Designing a minibinder against Saccharomonospora acyl carrier protein

The binder covers one helix of this acyl carrier protein and the loops on either side, a surface where exposed leucines lie among mostly acidic side chains. It is an 88-residue minibinder that meets the target mainly through two helices.

Target sequence: MTTFGLEDLKRLLTSDSNTGDGSEITESSLTDEFTELGYDSLALLELVSKVEREFGIKLPDDALENMLTPKSTVDYISARIAEKEENRT

Starting binder: SSASLAALSTPAERRAFRRRRRNLVRRAGRLHREERELMEARPGATEADVARHVDRILRRIRLALLSPGGHLFSPEEADRVTRFLARQ

The predicted pose of the binder on its target:
Amino acid sequence: MTTFGLEDLKRLLTSDSNTGDGSEITESSLTDEFTELGYDSLALLELVSKVEREFGIKLPDDALENMLTPKSTVDYISARIAEKEENRT
Amino acid sequence: SSASLAALSTPAERRAFRRRRRNLVRRAGRLHREERELMEARPGATEADVARHVDRILRRIRLALLSPGGHLFSPEEADRVTRFLARQ
Repeated sequence: MTTFGLEDLKRLLTSDSNTGDGSEITESSLTDEFTELGYDSLALLELVSKVEREFGIKLPDDALENMLTPKSTVDYISARIAEKEENRT
Repeated sequence: SSASLAALSTPAERRAFRRRRRNLVRRAGRLHREERELMEARPGATEADVARHVDRILRRIRLALLSPGGHLFSPEEADRVTRFLARQ
């Protein structure tokens, strides 16, 4: 069963050189908004594209509305991956 | 517009505004190019597949340019940026 966790989020967000190194994303900042952590909507769009490619899912055009914090992002993407795997059985 | 900048900001804020806009356009162009190249490299991808993917990416870029964090791009400016990218 493929899962998406905090480690995946940090890895994918830090793969581009002009965003933070992921150190602001910790257990204590999981509910802070990404804008407060230094990530803008384009950085999150880059994340969506990487998630779709790596995990073989498609996210809706309004996915960013569910990705305001690290926690909501992990929860949202995990749910989408679980939904896809459930539909394959 | 320059009138909006003069009414609400210092010269340093205007420079930062222009720098952030340029940075976003450059990053959007990189995303567009990378996604097109990745789809073109996919075995079995047709020209129609690539065009559909690029259209989807450009739509998302437009939304990202318009999203919260300030009013960096008007709808007209976001359309101009995405049209410029589509010609690349």

All structures and outcomes here are computed, by predicting each complex and assessing its interface, and none is measured. Each round adds mutations, always on the binder, to the working design, meaning the best one so far.

Round 1. R27I+R56T replaces two arginines. Arg27 in helix 1 pairs with the target's Asp40 and rests on its Leu42, while Arg56 in helix 2 pairs with its Glu52. The predicted hold on the target is much looser, so the starting binder stays. Ile27 lies against the target's Leu42 and Glu46, and Thr56 only grazes its Asp61. Losing two salt bridges to an acidic surface is the likely cost.

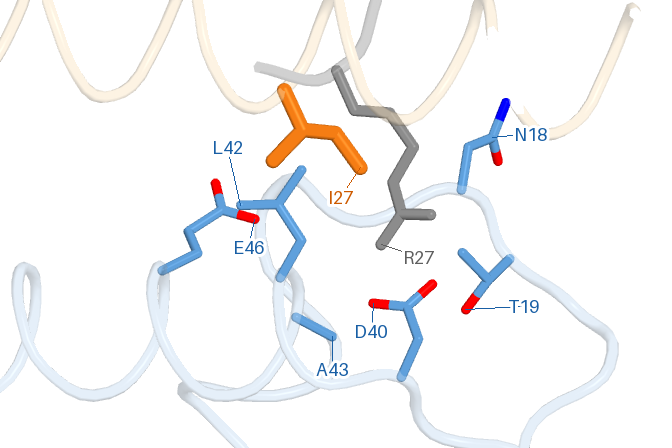
R27I near target Asp40, Leu42 and Glu46, with the old side chain gray, the new one orange and target residues blue. Only one of the repeated predictions is pictured each time, with dashes for its possible hydrogen bonds; the text goes by what most predictions agree on, which may be fewer bonds.

Round 2. L24F+R60L alters Leu24, which touches the target's Leu42, and Arg60, which covers its Leu45, pairs with Glu52 and Asp61, and hydrogen-bonds to the Leu59 backbone. The modelled association improves, and this becomes the working design. Phe24 keeps the target's Leu42 as its partner, and Leu60 sits against Leu45 and Asp61. Better nonpolar packing on the two leucines may outweigh the lost polar bonds, though neither mutation can be credited alone.

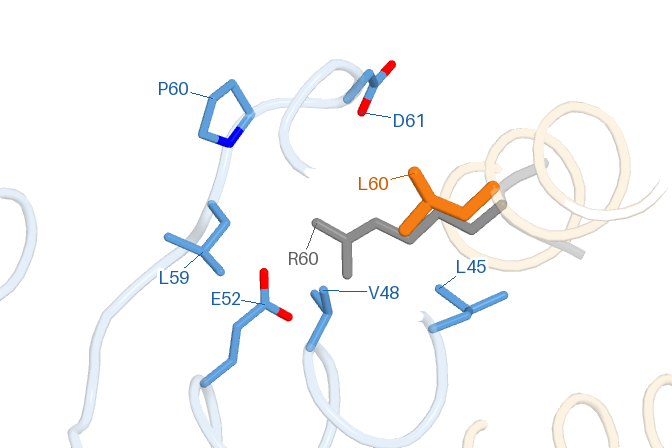
R60L with target Leu45, Glu52, Leu59 and Asp61.

Round 3. F24Y+L38D+R56A changes Phe24 on the target's Leu42, Leu38 on its Arg53, and Arg56, which binds its Glu52 and Leu59 backbone. Predicted affinity falls sharply, and the variant is dropped. Tyr24 adds contact with the target's Asp40 and a hydrogen bond to the Leu42 backbone. Asp38 pairs with target Arg53, and binder Arg27 with target Glu46. However, Ala56 has no stable contact, and binder Leu31, Arg59 and Ile61 each lose one. The new polar bonds apparently cannot repay these losses.

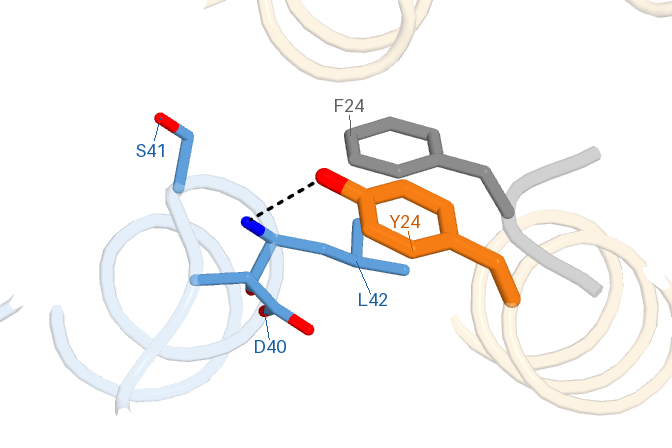
F24Y with target Asp40, Ser41 and Leu42.

Round 4. E35N+S67E replaces Glu35, salt-bridged to the target's Arg53, and Ser67, which skims its Ser41. The pair is predicted to be strongly detrimental to binding and is not kept. Glu67 hydrogen-bonds to the target's Ser41, but Asn35 only brushes Ser49, and contacts shift elsewhere, with losses at binder Leu31, Leu38 and Leu60. The broken salt bridge and an extra acid facing an acidic target may both count.

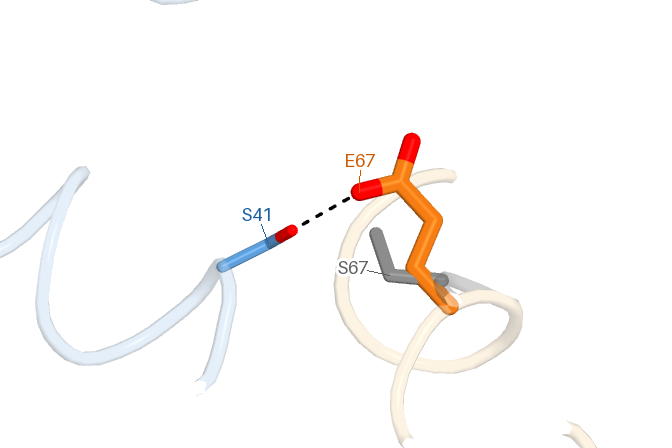
S67E beside target Ser41, with the old binder superposed on the new pose.

Round 5. A28W+L60N changes Ala28, which touches the target's Leu42, and Leu60, which touches its Leu45 and Asp61. Computationally, the variant binds far less favorably than the working design, which stays. No reliable pose emerges, so its contacts are unknown. Tryptophan may be too large for the alanine's space, and asparagine is a polar cover for a leucine.

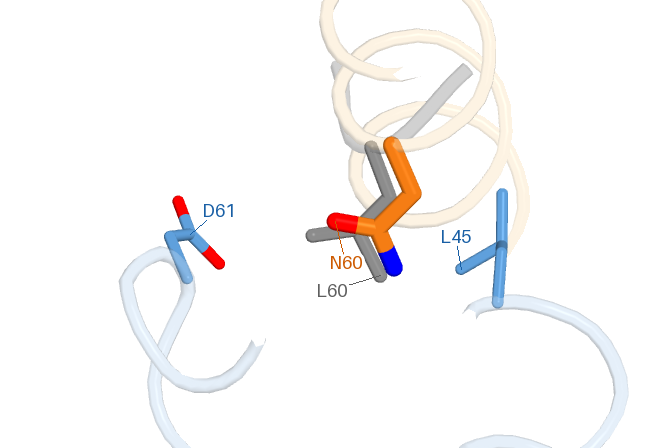
L60N near target Leu45 and Asp61, with the variant superposed on the earlier pose.

Round 6. F24I+A28Y alters two residues that both lie against the target's Leu42. The computed hold is far looser, and neither mutation is kept. Again the binder cannot be placed with confidence. Both variants with a large ring at position 28 behave this way, which suggests crowding, although the partner mutations could also be responsible.

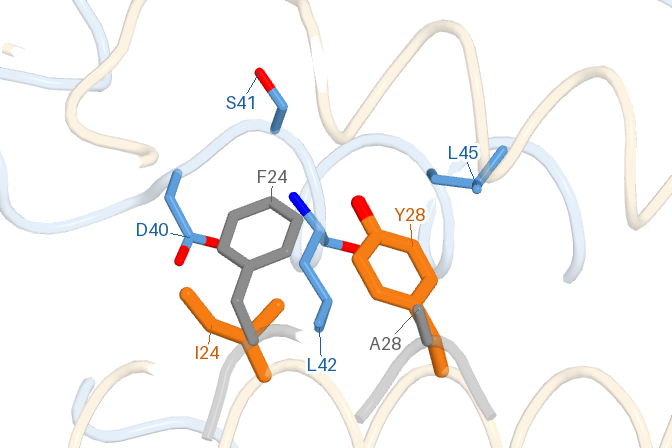
A28Y and F24I with target Asp40, Ser41, Leu42 and Leu45.

Round 7. L31F+G69P replaces Leu31, lying on the target's Leu45 and Glu46, and Gly69, a loop residue that just reaches its Thr35. The predicted association improves, and both mutations join the working design. Phe31 extends its coverage to the target's Ser49, and Pro69 settles on Thr35 and Asp40, while binder Ile61 loses touch with target Leu45. The broader ring probably covers more of the helix, and proline may also stiffen the loop.

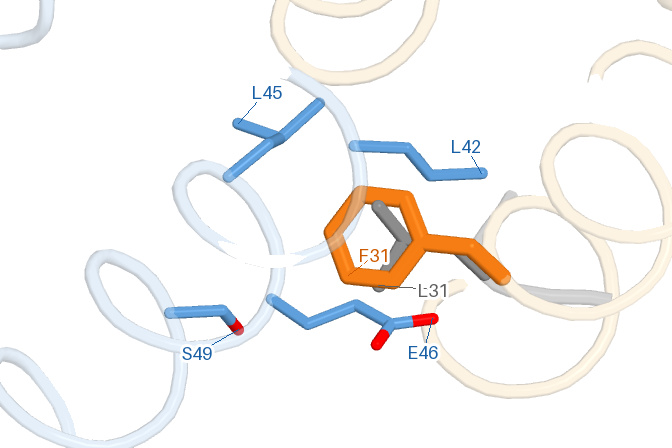
L31F with target Leu42, Leu45, Glu46 and Ser49.

Round 8. E35D+L60M+P69I changes Glu35, bonded to the target's Ser49 and Arg53, Leu60 on its Leu45 and Asp61, and Pro69 on its Thr35 and Asp40. Modelled affinity slips, so the working design stays. Asp35 and Met60 keep the same partners. Ile69 adds the target's Ser41, Leu44 and Leu68, including a backbone hydrogen bond to Ser41, and binder Ala28 touches target Leu42. These richer contacts do not explain the decline.

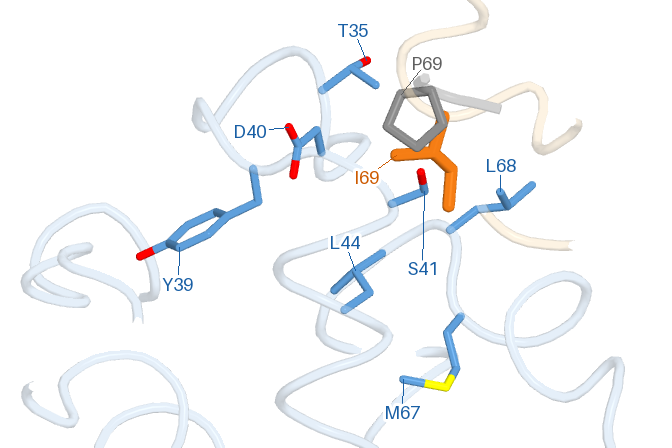
P69I with target Thr35, Asp40, Ser41, Leu44 and Leu68.

Round 9. R27E+R56I+L63R replaces Arg27 on the target's Asp40 and Leu42, Arg56 on its Glu52, Lys58 and Leu59 backbone, and Leu63 on its Asp61. The set is predicted to harm binding severely and is discarded. The binder adopts a different pose in which none of the new residues holds a stable contact. The arginines may help fix its orientation, and Glu27 would face a like charge at target Asp40 in the old pose.

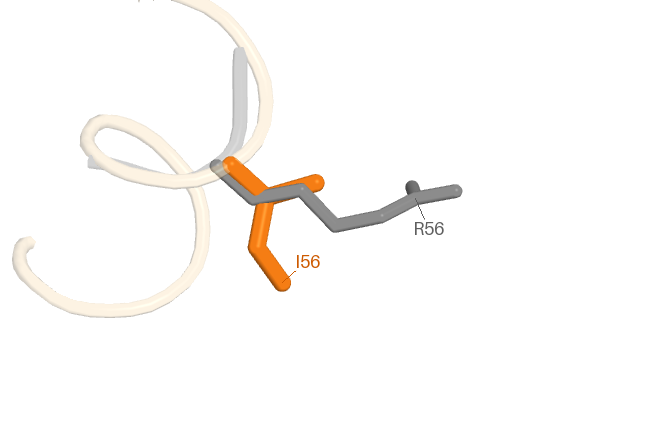
Close-up of R56I, with the old binder superposed on the new pose.

Round 10. F31L+L38M+L60V alters Phe31 on the target's Leu45, Glu46 and Ser49, Leu38 at the edge of its Arg53, and Leu60 on its Leu45 and Asp61. In the prediction, this variant compares very poorly with the working design and is dropped. Its placement is uncertain. Shrinking two side chains that cover the target's Leu45 may weaken the central packing, but Leu31 served in earlier designs and is unlikely to be the whole cause.

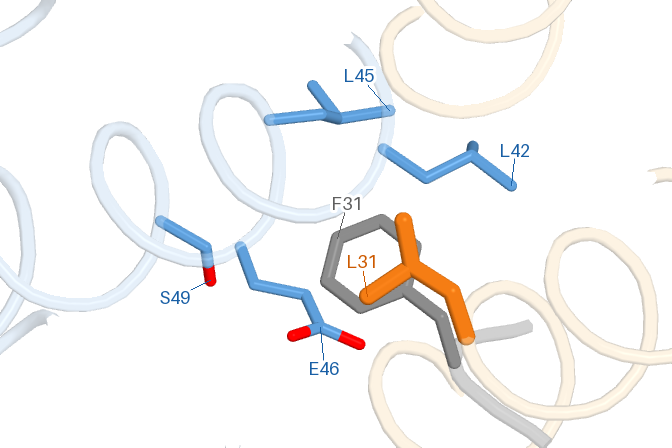
F31L with target Leu42, Leu45, Glu46 and Ser49.

Round 11. F24Y+E35D+A64P changes Phe24 on the target's Leu42, Glu35 on its Ser49 and Arg53, and Ala64, whose backbone hydrogen-bonds to its Ser41. The expected hold is much looser, and the working design stays. Tyr24 makes the same contacts as in round 3, and Asp35 keeps both bonds. Pro64 touches the target's Ser41, Leu42, Leu45 and Leu64 but loses the hydrogen bond. Proline may also distort helix 2, though the other two mutations cannot be cleared.

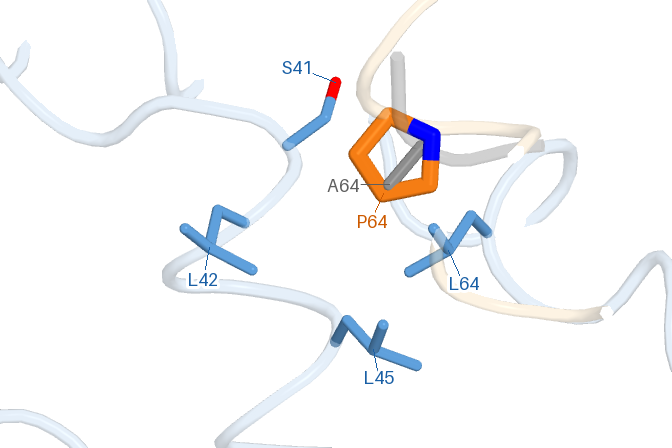
A64P with target Ser41, Leu42, Leu45 and Leu64.

Round 12. L38F+L63Y+P68T replaces Leu38, which grazes the target's Arg53, Leu63 on its Asp61, and Pro68, which grazes its Ser41. The modelled association deteriorates, and the set is not kept. Phe38 lies more fully on the target's Arg53, Tyr63 trades Asp61 for Leu64 and Glu65, and Thr68 remains marginal. The contacts offer no clear cause.

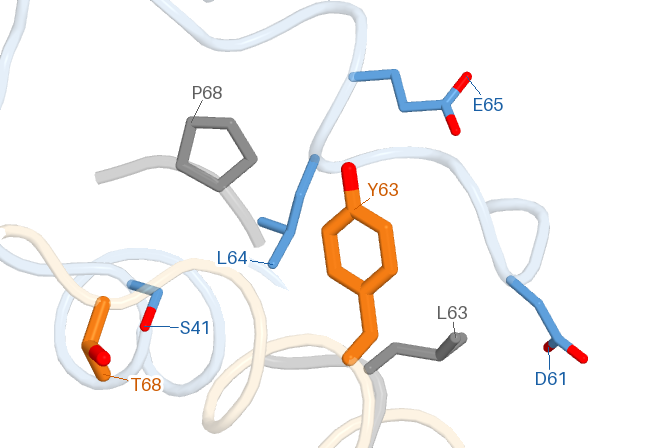
L63Y and P68T with target Ser41, Asp61, Leu64 and Glu65.

Round 13. L38F+S67L+P68A alters Leu38, in light contact with the target's Arg53, and Ser67 and Pro68, both in light contact with its Ser41. Predicted affinity climbs, and this becomes the working design. Phe38 again rests on the target's Arg53, Leu67 meets its Leu64, and Ala68 stays peripheral. Binder Leu63 gains the target's Asp62, Leu64 and Glu65. Since round 12 also has Phe38, the difference lies at positions 63, 67 and 68, plausibly in two leucines closing around target Leu64.

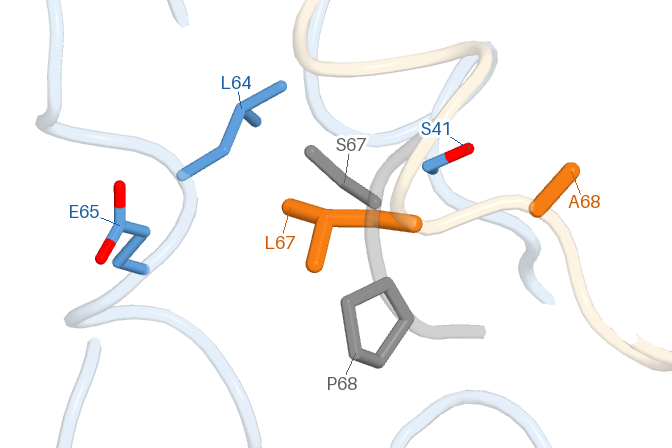
S67L and P68A with target Ser41, Leu64 and Glu65.

Round 14. E35Y+R56K replaces Glu35, bonded to the target's Ser49 and Arg53, and Arg56, which now pairs with both its Glu52 and Asp61 and binds the Leu59 backbone, despite the nearby positive Lys58. The pair is predicted to be highly detrimental and is dropped. No dependable pose is found. Tyrosine cannot replace the salt bridge, and lysine keeps the charge but may be unable to bond to so many partners at once.

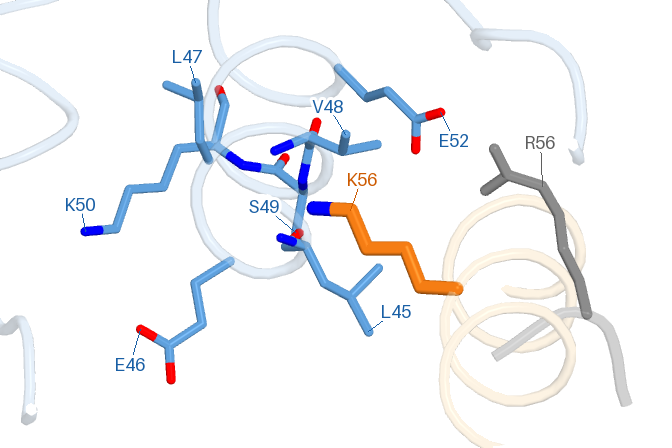
R56K near target Val48, Ser49 and Glu52, with the variant superposed on the earlier pose.

Round 15. R27V+R56M+P69E changes Arg27 on the target's Asp40 and Leu42, Arg56 on its Glu52, Lys58, Leu59 and Asp61, and Pro69 on its Thr35 and Asp40. Computed binding is far less favorable than for the working design, which stays. The pose changes, and none of the new side chains keeps a lasting contact. As in round 9, removing both arginines probably unseats the binder, and Glu69 may be repelled by target Asp40.

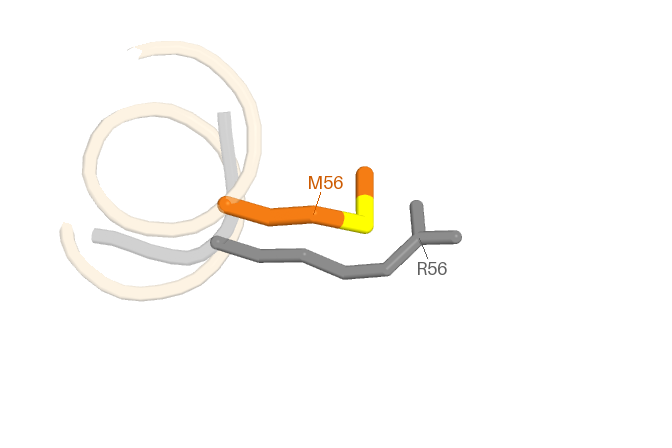
Close-up of R56M, with the old binder superposed on the new pose.

Round 16. R30Q+L60D replaces Arg30, hydrogen-bonded to the target's Asn18, and Leu60 on its Leu45 and Asp61. The predicted hold loosens greatly, and the pair is discarded. Gln30 has no stable partner, and Asp60 touches only the target's Leu45. Binder Arg59 loses its salt bridge to target Asp61, and binder Arg56 and Leu63 each lose a contact. An acid at position 60 probably pushes this acidic loop away.

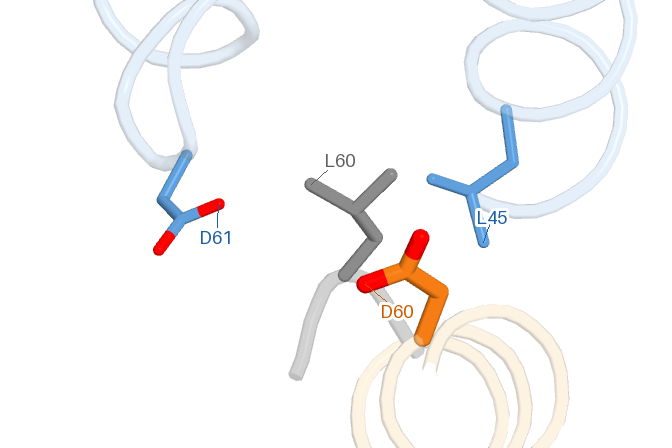
L60D with target Leu45 and Asp61.

Round 17. R27Q+F38L alters Arg27 on the target's Asp40 and Leu42, and Phe38 on its Arg53. The modelled association deteriorates badly, and the working design stays. The prediction settles on no trustworthy pose. Earlier designs tolerate Leu38, so the lost charge at position 27 is the likelier cause, though it is not tested alone.

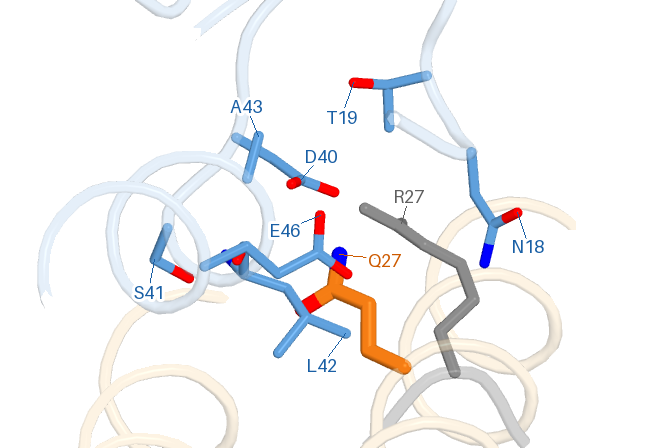
R27Q near target Asp40, Leu42 and Glu46, with the variant superposed on the earlier pose.

The best design is the one from round 13, carrying L24F+L31F+L38F+R60L+S67L+P68A+G69P. It is predicted to bind far better than the starting binder, with a confidently modelled interface.

Final binder: SSASLAALSTPAERRAFRRRRRNFVRRAGRFHREEREFMEARPGATEADVARHVDRILRLIRLALLLAPGHLFSPEEADRVTRFLARQ

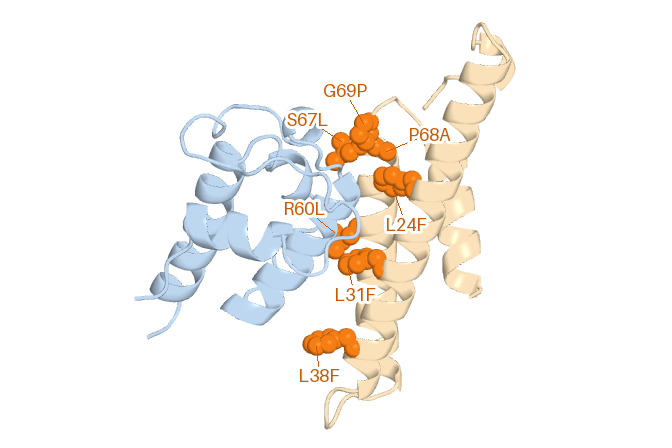
The final complex, with the target pale blue, the binder pale orange and side chains that differ from the start as orange spheres.

For this target, the predictions favor nonpolar cover over its exposed leucines, surrounded by matching charges. Binder Phe24 covers target Leu42, binder Phe31 and Leu60 cover target Leu45, and binder Leu63 and Leu67 meet target Leu64. At the edges, binder Phe38 rests on target Arg53 and binder Pro69 on target Thr35 and Asp40. Binder Ala64 supplies a backbone hydrogen bond to target Ser41.

Among the charges, the predictions favor binder Arg27 against target Asp40, binder Arg56 against target Glu52 and Asp61, and binder Glu35 against target Ser49 and Arg53. The best design also keeps Arg59 on target Asp61 and Arg30 on target Asn18. Every variant that replaces Arg27, Arg56 or Glu35 fares worse, even with lysine at 56 or aspartate at 35.

The predictions argue against large rings at binder position 28, shorter or polar substitutes for Leu60, proline at 64, and new acids facing the target's acidic patches. Additional contacts alone do not ensure a gain. Because every round combines mutations, these preferences for individual positions remain inferences.